# A nanobody against a CwlJ-like cell wall hydrolase

A surface crowded with carboxylates poses a chemical problem: each acid that a binder covers loses water and needs another partner, while the nonpolar patches in between call for a close fit. Such was the site on this spore germination cell wall hydrolase CwlJ-like protein from Sphingomonadaceae.

Target sequence: MSAETLKVDSAPAPAQVPAIAVEPVSNAVEAEPVLSSLRALVAAEDIEAPLSAEEECLAGAVYFESRNESLEGQHAVADVVINRAESGRFPSSICGVVYQPSQFSFVRGGRMPAINRTSIDWREAVAVARVAMDDDWQSAAPKALFFHATRVSPGWRLKRVATVGNHVFYR

Starting nanobody: EVQLVESGGGLVQAGESLRLSCAASGSVSSISRMGWYRQPPGKQREGVAAISRRGFESYAESVKGRFAISKANAKNTVYLQMNSLRPEDTAVYYCKVKQGAVDYWGQGTQVTVSS

Folding the sequences together gives this model.
């Protein structure tokens, strides 16, 4: 169940060159320290610790855009939001990016929908958001600024970075 | 191995301020999240504030607007500025840092706020 992806006002039709950006192989070369994997990082997060407003916005975006995706796919969505906030081309805060008009279909009337905060999906989204904000994991779609569901064909003229699960990521 | 040393605790009167610091040493590469927890007398330890590697700050509701977390990356040091202190802020305050999937804890520093 993939939500409608981010829109790009000037998105060109991409030349369907397949992303040679193979998903980062499951980090055989990046197993440093040997105690880290994305699952281990997520499992180690203290999700009962206080949430900041920025963390809540990021976790909300992960929850509504990618809760049915792998941890890598959820992390890649989180990374897109952070990349936008840091890029100078989008609002400079995570909440600003998430609430940017016409960017995330789950935002309706400037509001986040109700979240089942006891759900496994929410707890996972919070942990993934924290891992991304800690910069503890390299995204499967590095430097991506846009994504869409694989079932959508937006015709963007952007550089394809990766396909992760049910999302295609671009920069 | 990471070692943490807290300092800056003490006895103050309600309404006063204190600044805690926590310096990390040892194998300090890859420290990401740094933060503060506290254990009030006879109560469970609770999270107070944290700051991520990217600089995002979080706070317990009971301290928002009164406490401010900051860090000096060059010194691997995290600070907690505690303003408008109340007797219920009395606790042992612990620094915590995250390195990968591992948490490291300081020894704790006592903060006592008298009325």
């Amino acid at each position: 169940m993939s939500a409608e992806t981010l829109k790009v006002d000037s998105a060109p039709a991409p030349a369907q060159v397949p992303a040679i950006a193979v998903e980062p192989v499951s980090n055989a070369v990046e197993a440093e320290p040997v105690l880290s994997s994305l699952r281990a990082l997520v499992a180690a997060e203290d999700i009962e610790a206080p949430l900041s407003a920025e963390e809540e916005c990021l976790a909300g975006a992960v929850y509504f855009e990618s809760r049915n995706e792998s941890l890598e796919g959820q992390h890649a969505v989180a990374d897109v939001v952070i990349n936008r906030a840091e890029s100078g081309r989008f609002p400079s805060s995570i909440c600003g990016v998430v609430y940017q008009p016409s960017q995330f279909s789950f935002v309706r009337g400037g509001r986040m929908p109700a979240i089942n905060r006891t759900s496994i999906d929410w707890r996972e989204a919070v942990a993934v958001a924290r891992v991304a904000m800690d910069d503890d994991w390299q995204s499967a779609a590095p430097k991506a600024l846009f994504f869409h569901a694989t079932r959508v064909s937006p015709g963007w003229r952007l550089k394809r970075v990766a396909t992760v699960g049910n999302h295609v990521f671009y920069r | 191995e990471v070692q943490l040393v807290e300092s800056g605790g003490g006895l103050v009167q309600a309404g006063e301020s204190l600044r805690l610091s926590c310096a990390a040493s040892g194998s300090v590469s890859s420290i990401s999240r740094m933060g503060w927890y506290r254990q009030p007398p006879g109560k469970q330890r609770e999270g107070v504030a944290a700051i991520s590697r990217r600089g995002f700050e979080s706070y317990a509701e009971s301290v928002k607007g009164r406490f401010a977390i900051s860090k000096a990356n060059a010194k691997n040091t995290v600070y907690l500025q505690m303003n408008s202190l109340r007797p219920e802020d009395t606790a042992v305050y612990y620094c915590k840092v995250k390195q990968g999937a591992v948490d490291y804890w300081g020894q704790g520093t006592q903060v006592t706020v008298s009325s």

All structures were computed, and each change in binding reflects how a structure prediction model rated that variant's interface, not a measurement. Numbering runs sequentially along each chain, with no antibody scheme, and mutations always refer to the binder.

## CDR2 and the CDR3 edge

The first trial was R53Y + F56P. Arg53 had formed a salt bridge with target Asp136 and hydrogen bonds to the neighbouring backbone, while Phe56 lay against target Glu54, Ile94 and Met133. The result was a large predicted loss. The model could not place the binder reliably, so contacts offered no explanation.

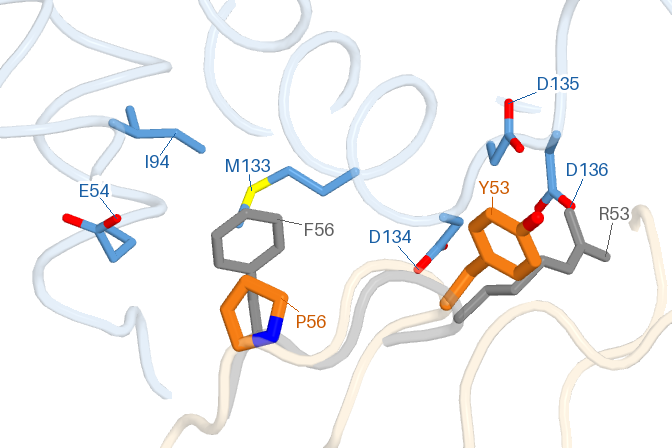
R53Y + F56P overlaid on the earlier pose near target Ile94, Met133 and Asp136, with old side chains gray, new ones orange and target residues blue. Only one of the repeated predictions is pictured each time, with dashes for its possible hydrogen bonds; only those that persist from model to model count as bonds in the text.

S52G + F56G removed the same ring along with the side chain of binder Ser52, which grazed target Met133 and Asp134. This was a far poorer predicted binder. The pose moved and Gly56 held no lasting contact. Lost packing or a floppier loop could have been responsible.

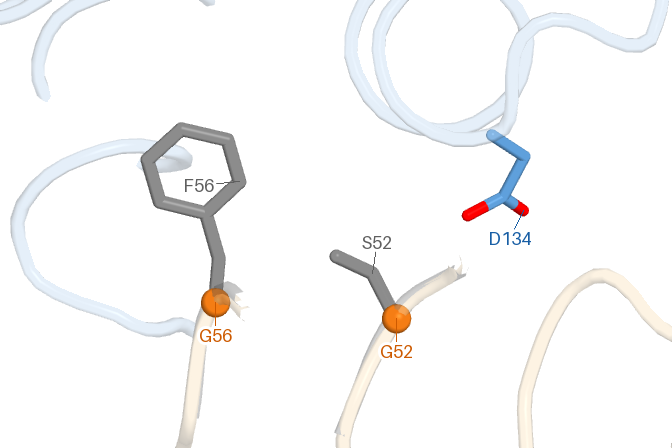
S52G + F56G near target Asp134, with the old binder overlaid on the new pose.

F56Y + A101V added a hydroxyl to that ring and enlarged Ala101, which only brushed target Ser36, Ala40, Leu41 and Ala44. A large predicted gain made this the best design so far, and both mutations were kept. Tyr56 retained the ring's partners, Val101 packed against target Ala40, Leu41 and Ala44, and binder Arg54 gained a backbone hydrogen bond with target Met133. Fuller nonpolar packing may have helped, but neither mutation was tested alone.

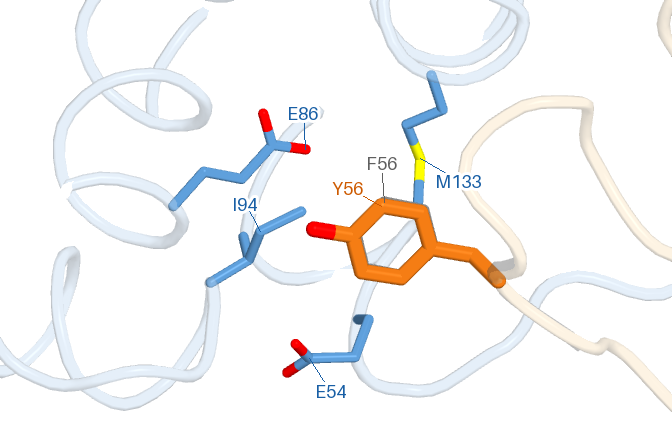
F56Y beside target Glu54, Glu86, Ile94 and Met133.

## CDR1, CDR3 and the acidic cluster

V28T changed a CDR1 valine that made no stable contact with the target. Predicted binding was essentially unchanged, and the mutation was not kept. Thr28 also stayed clear of the target, which probably explained the indifference.

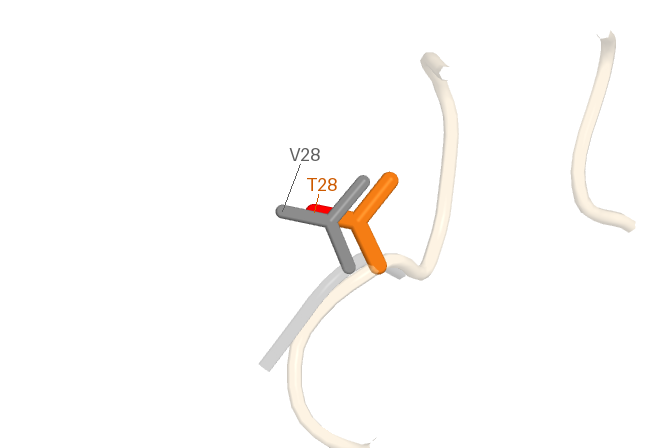
V28T, with no target residue close enough to be drawn.

R33Q replaced an arginine that formed salt bridges with target Glu45 and Asp134, despite lying against the like-charged target Arg130. The predicted loss was large. Gln33 merely grazed Asp134, and several CDR2 contacts disappeared. A shorter, neutral amide apparently could not stand in for a cation between two acids.

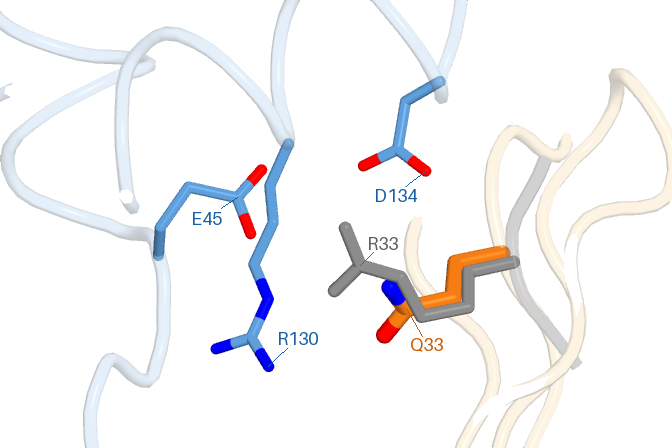
R33Q near target Glu45, Arg130 and Asp134.

Y56W + K98G enlarged the ring resting on target Glu54, Ile94 and Met133, and removed a CDR3 lysine paired with target Glu45, Asp134 and Asp136. The variant was a much poorer predicted binder. Trp56 kept the ring's contacts and added target Ala85, whereas Gly98 had no lasting partner. The missing charge was the likelier cause, although tryptophan was not tested separately.

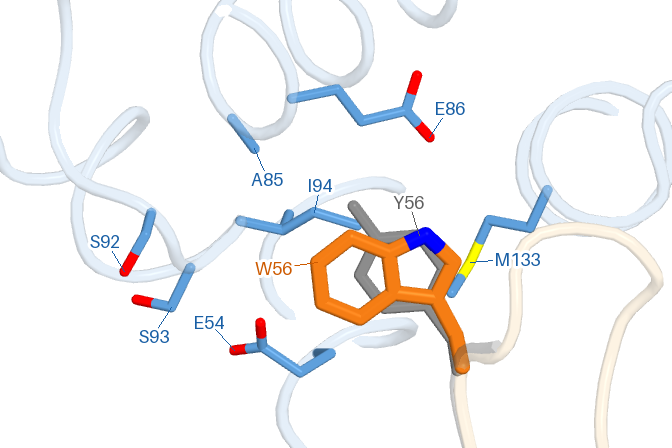
Y56W near target Ala85, Ile94 and Met133, with the old binder overlaid on the new pose.

Y59M + K98F changed the same lysine together with Tyr59, which skimmed target Pro50. It too brought a large predicted loss. Met59 remained peripheral, and Phe98 leaned on target Asp46 with none of the lysine's salt bridges. An uncharged ring was probably a poor match for the acids.

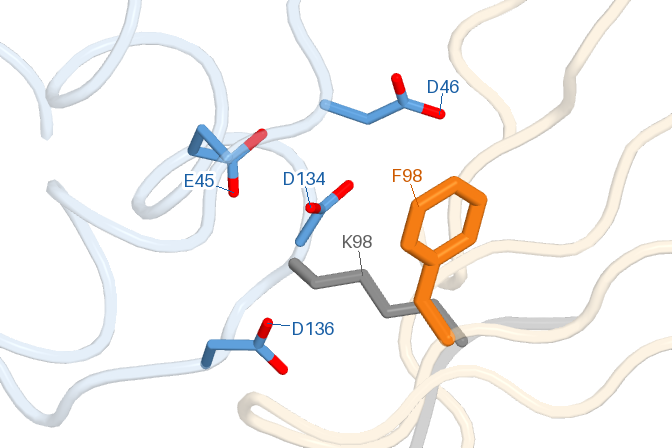
K98F near target Glu45, Asp46, Asp134 and Asp136.

S32R put another cation by this cluster, where Ser32 had touched target Asp134 and hydrogen-bonded to Asp136. Predicted binding fell sharply. Arg32 paired with target Glu45, Asp134 and Asp136, but binder Lys98 lost its bridges to the first two. The arginine seemed to compete for acids that already had a partner.

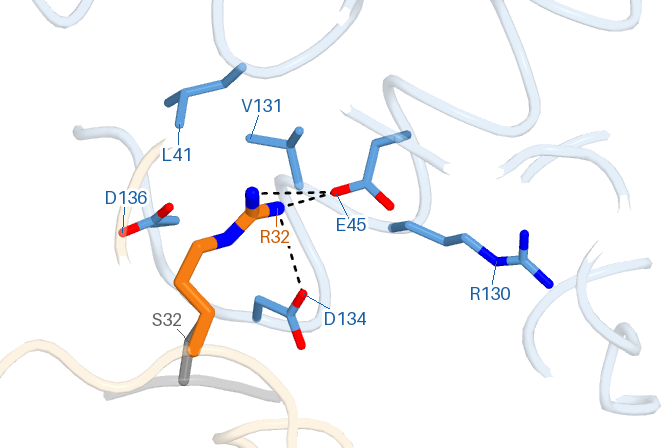
S32R near target Glu45, Arg130, Asp134 and Asp136.

## Where CDR2 meets the acids

Y56L exchanged the ring on target Glu54, Ile94 and Met133 for a branched aliphatic group, and gave a predicted loss. Leu56 touched target Glu54, Glu55 and Met133 but missed Ile94, and binder Arg54 lost its backbone bond to Met133. Nonpolar character without the ring's reach appeared insufficient.

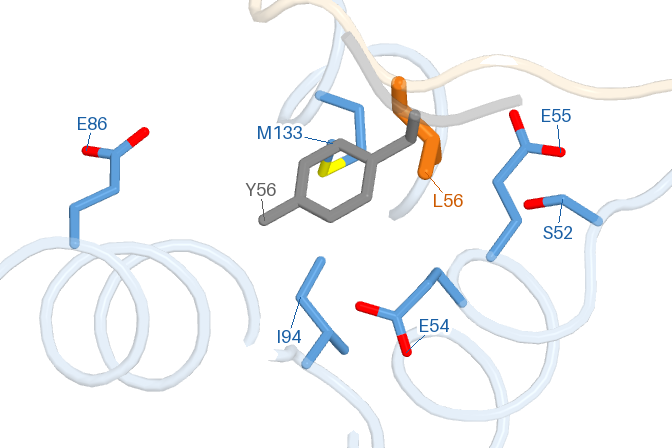
Y56L near target Glu54, Glu55, Ile94 and Met133.

Y59W enlarged the binder side chain that skimmed target Pro50. It made no appreciable predicted difference and was not kept. A few nearby contacts lapsed, and Trp59 still only brushed the proline, suggesting that extra bulk had little to grip.

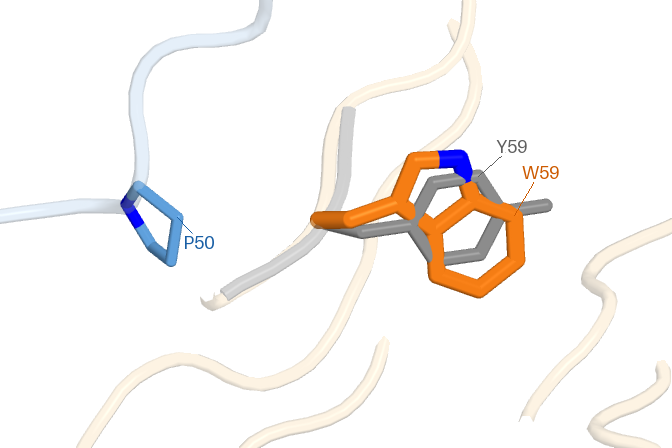
Y59W near target Pro50, with the old binder overlaid on the new pose.

R33F + Y56T replaced both the arginine bridging target Glu45 and Asp134 and the ring covering target Ile94 and Met133. A large predicted loss followed. No trustworthy pose emerged to explain it, although both positions had been sensitive to single mutations.

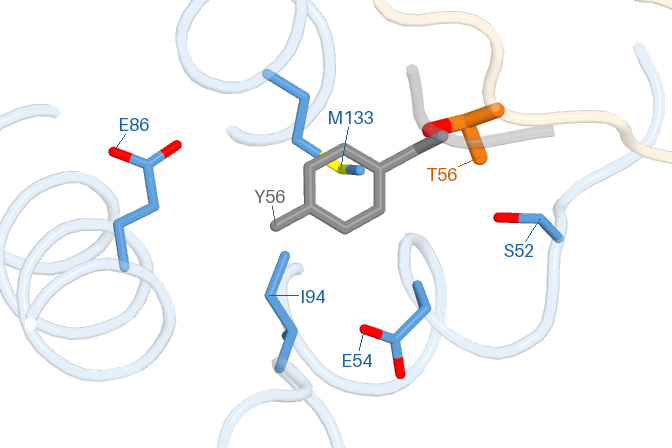
Y56T near target Glu54, Ile94 and Met133.

K98E reversed the charge facing target Glu45, Asp134 and Asp136, producing a far poorer predicted binder. Glu98 sat close to Glu45 and Asp134, and the pose shifted. Repulsion probably compounded the missing salt bridges. Made alone, this mutation supported the idea that position 98 needed its positive charge.

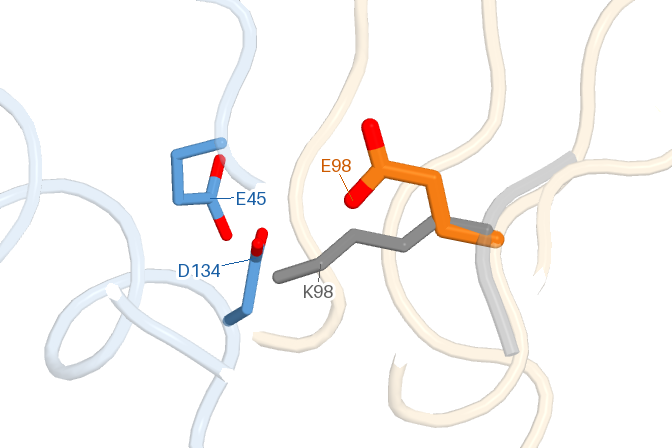
K98E near target Glu45 and Asp134, with the old binder overlaid on the new pose.

R54K kept the charge of an arginine that paired with target Glu86 and Asp135, packed against Ile82 and Met133, and hydrogen-bonded to the backbone of Ala132 and Met133. This was a poorer predicted binder. Lys54 retained the Glu86 bridge and some packing but lost the Asp135 bridge and both hydrogen bonds. Arginine's broad guanidinium group could probably serve more partners at once than an amine.

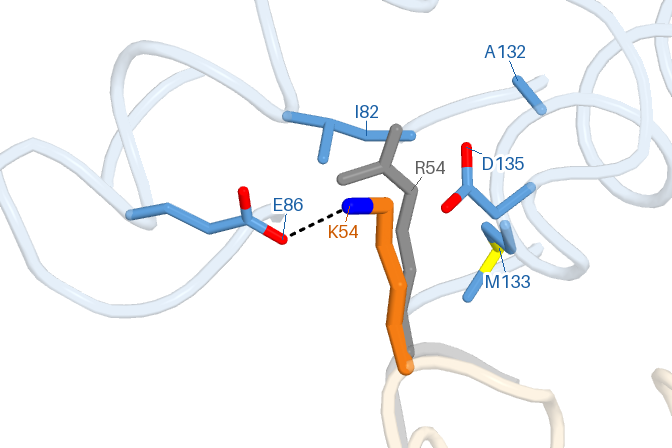
R54K near target Ile82, Glu86 and Asp135, with the old binder overlaid on the new pose.

S52A removed a hydroxyl from binder Ser52, which hydrogen-bonded to the backbone of target Met133 and touched both Met133 and Asp134. Predicted binding held about level, and the serine stayed. Ala52 preserved the packing without the bond, so a small side chain's fit seemed to matter more than its hydroxyl.

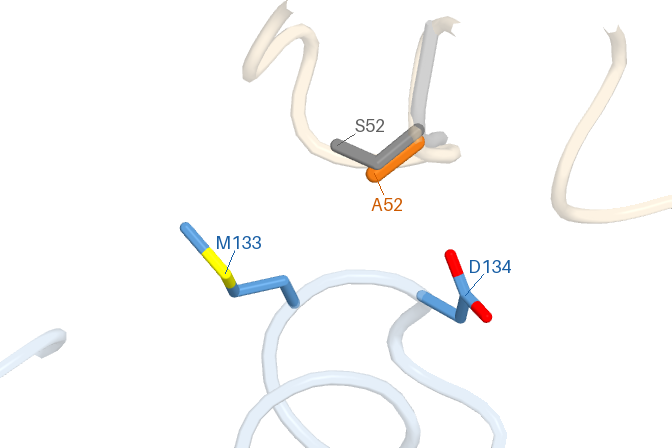
S52A beside target Met133 and Asp134.

R53G stripped away a side chain that lay on target Asp134 and Asp135, hydrogen-bonded to the Asp135 backbone and paired with Asp136. It yielded a predicted gain and became the best design so far. Gly53 hydrogen-bonded through its backbone to Asp134, and binder Arg33 no longer pressed against target Arg130. Relief of that repulsion, or glycine's backbone freedom, may have outweighed the lost salt bridge.

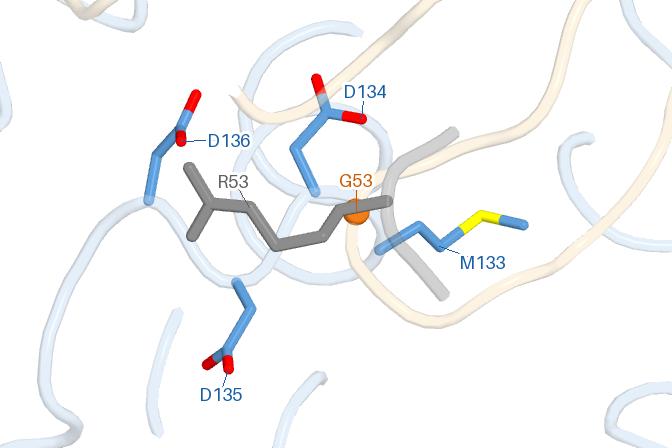
R53G beside target Met133, Asp134, Asp135 and Asp136.

S58N lengthened a binder serine that rested on target Ser52. This was a better predicted binder, and it took over as the best design so far. Asn58 kept that contact and added hydrogen bonds to target Glu55 and the Pro50 backbone. The amide apparently reached polar partners that the short hydroxyl had missed.

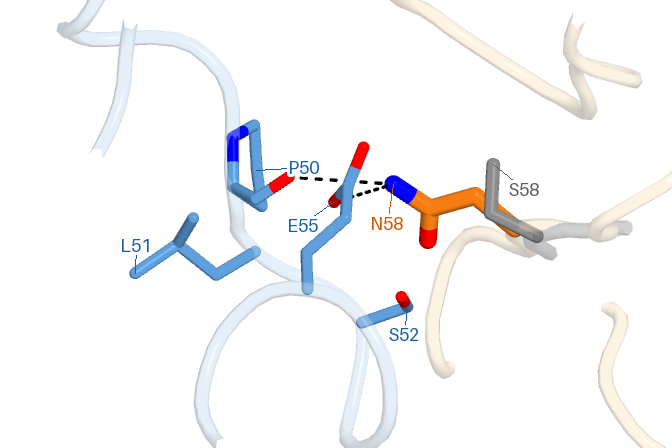
S58N near target Pro50, Ser52 and Glu55.

Y56R + E57I changed the tyrosine, now resting on target Ile94 and Met133, and a glutamate that grazed target Ser52. The predicted loss was large. Arg56 kept its packing partners, paired with target Glu54 and hydrogen-bonded to the target Ser92 backbone, while Ile57 made no lasting contact. However, the pose shifted, binder Arg54 lost its bridge to target Asp135, and binder Asn58 lost its bond to target Glu55. That disruption may have cost more than the new bonds supplied.

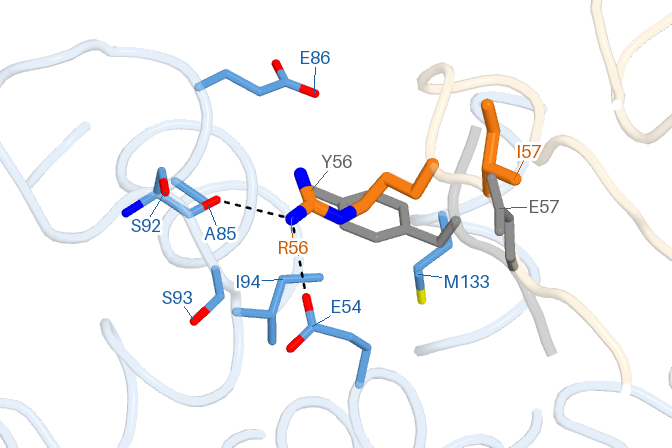
Y56R + E57I near target Glu54, Ser92, Ile94 and Met133.

Y56M put a flexible thioether in place of the ring on target Ile94 and Met133. It was a poorer predicted binder. Like leucine, Met56 touched target Glu54, Glu55 and Met133 but not Ile94, again suggesting that a ring spanned this patch better.

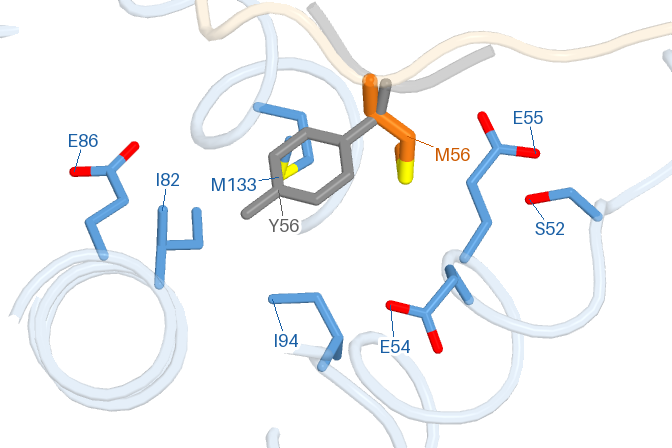
Y56M near target Glu54, Glu55, Ile94 and Met133.

## What the target wants

The best design overall carried R53G + F56Y + S58N + A101V. It was a far better predicted binder than the start, with a confidently modelled interface.

Final nanobody: EVQLVESGGGLVQAGESLRLSCAASGSVSSISRMGWYRQPPGKQREGVAAISGRGYENYAESVKGRFAISKANAKNTVYLQMNSLRPEDTAVYYCKVKQGVVDYWGQGTQVTVSS

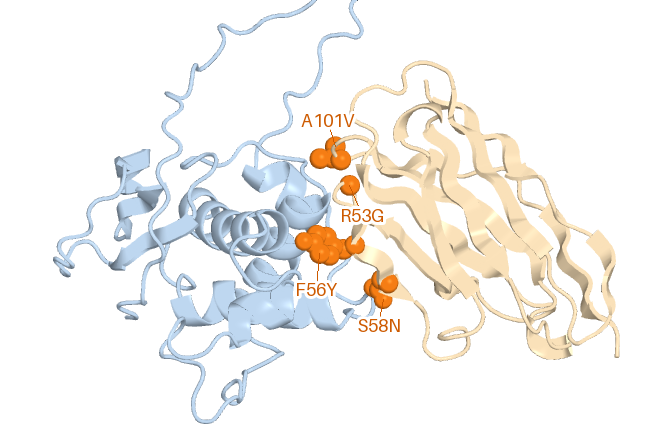
The final complex, with the target pale blue, the binder pale orange and side chains that differ from the start as orange spheres.

The predictions favored precisely placed cations on the binder: Arg33 against target Glu45 and Asp134, Lys98 against those acids and Asp136, and Arg54 among target Asp79, Glu86 and Asp135. Beside them, they favored small residues at binder positions 32 and 52, glycine at 53, and an amide at 58 for target Glu55 and the Pro50 backbone.

For packing, they favored an aromatic ring at binder position 56 across target Ile94 and Met133. Tyrosine there succeeded together with Val101 on the target's Ala40, Leu41 and Ala44 helix, so the two shared the credit. Binder positions 28 and 59 contributed little.

The predictions argued against removing the charge at 33 or 98, substituting lysine at 54, putting leucine or methionine at 56, and crowding in an arginine at 32. Even on this acidic surface, more positive charge did not reliably mean better predicted binding.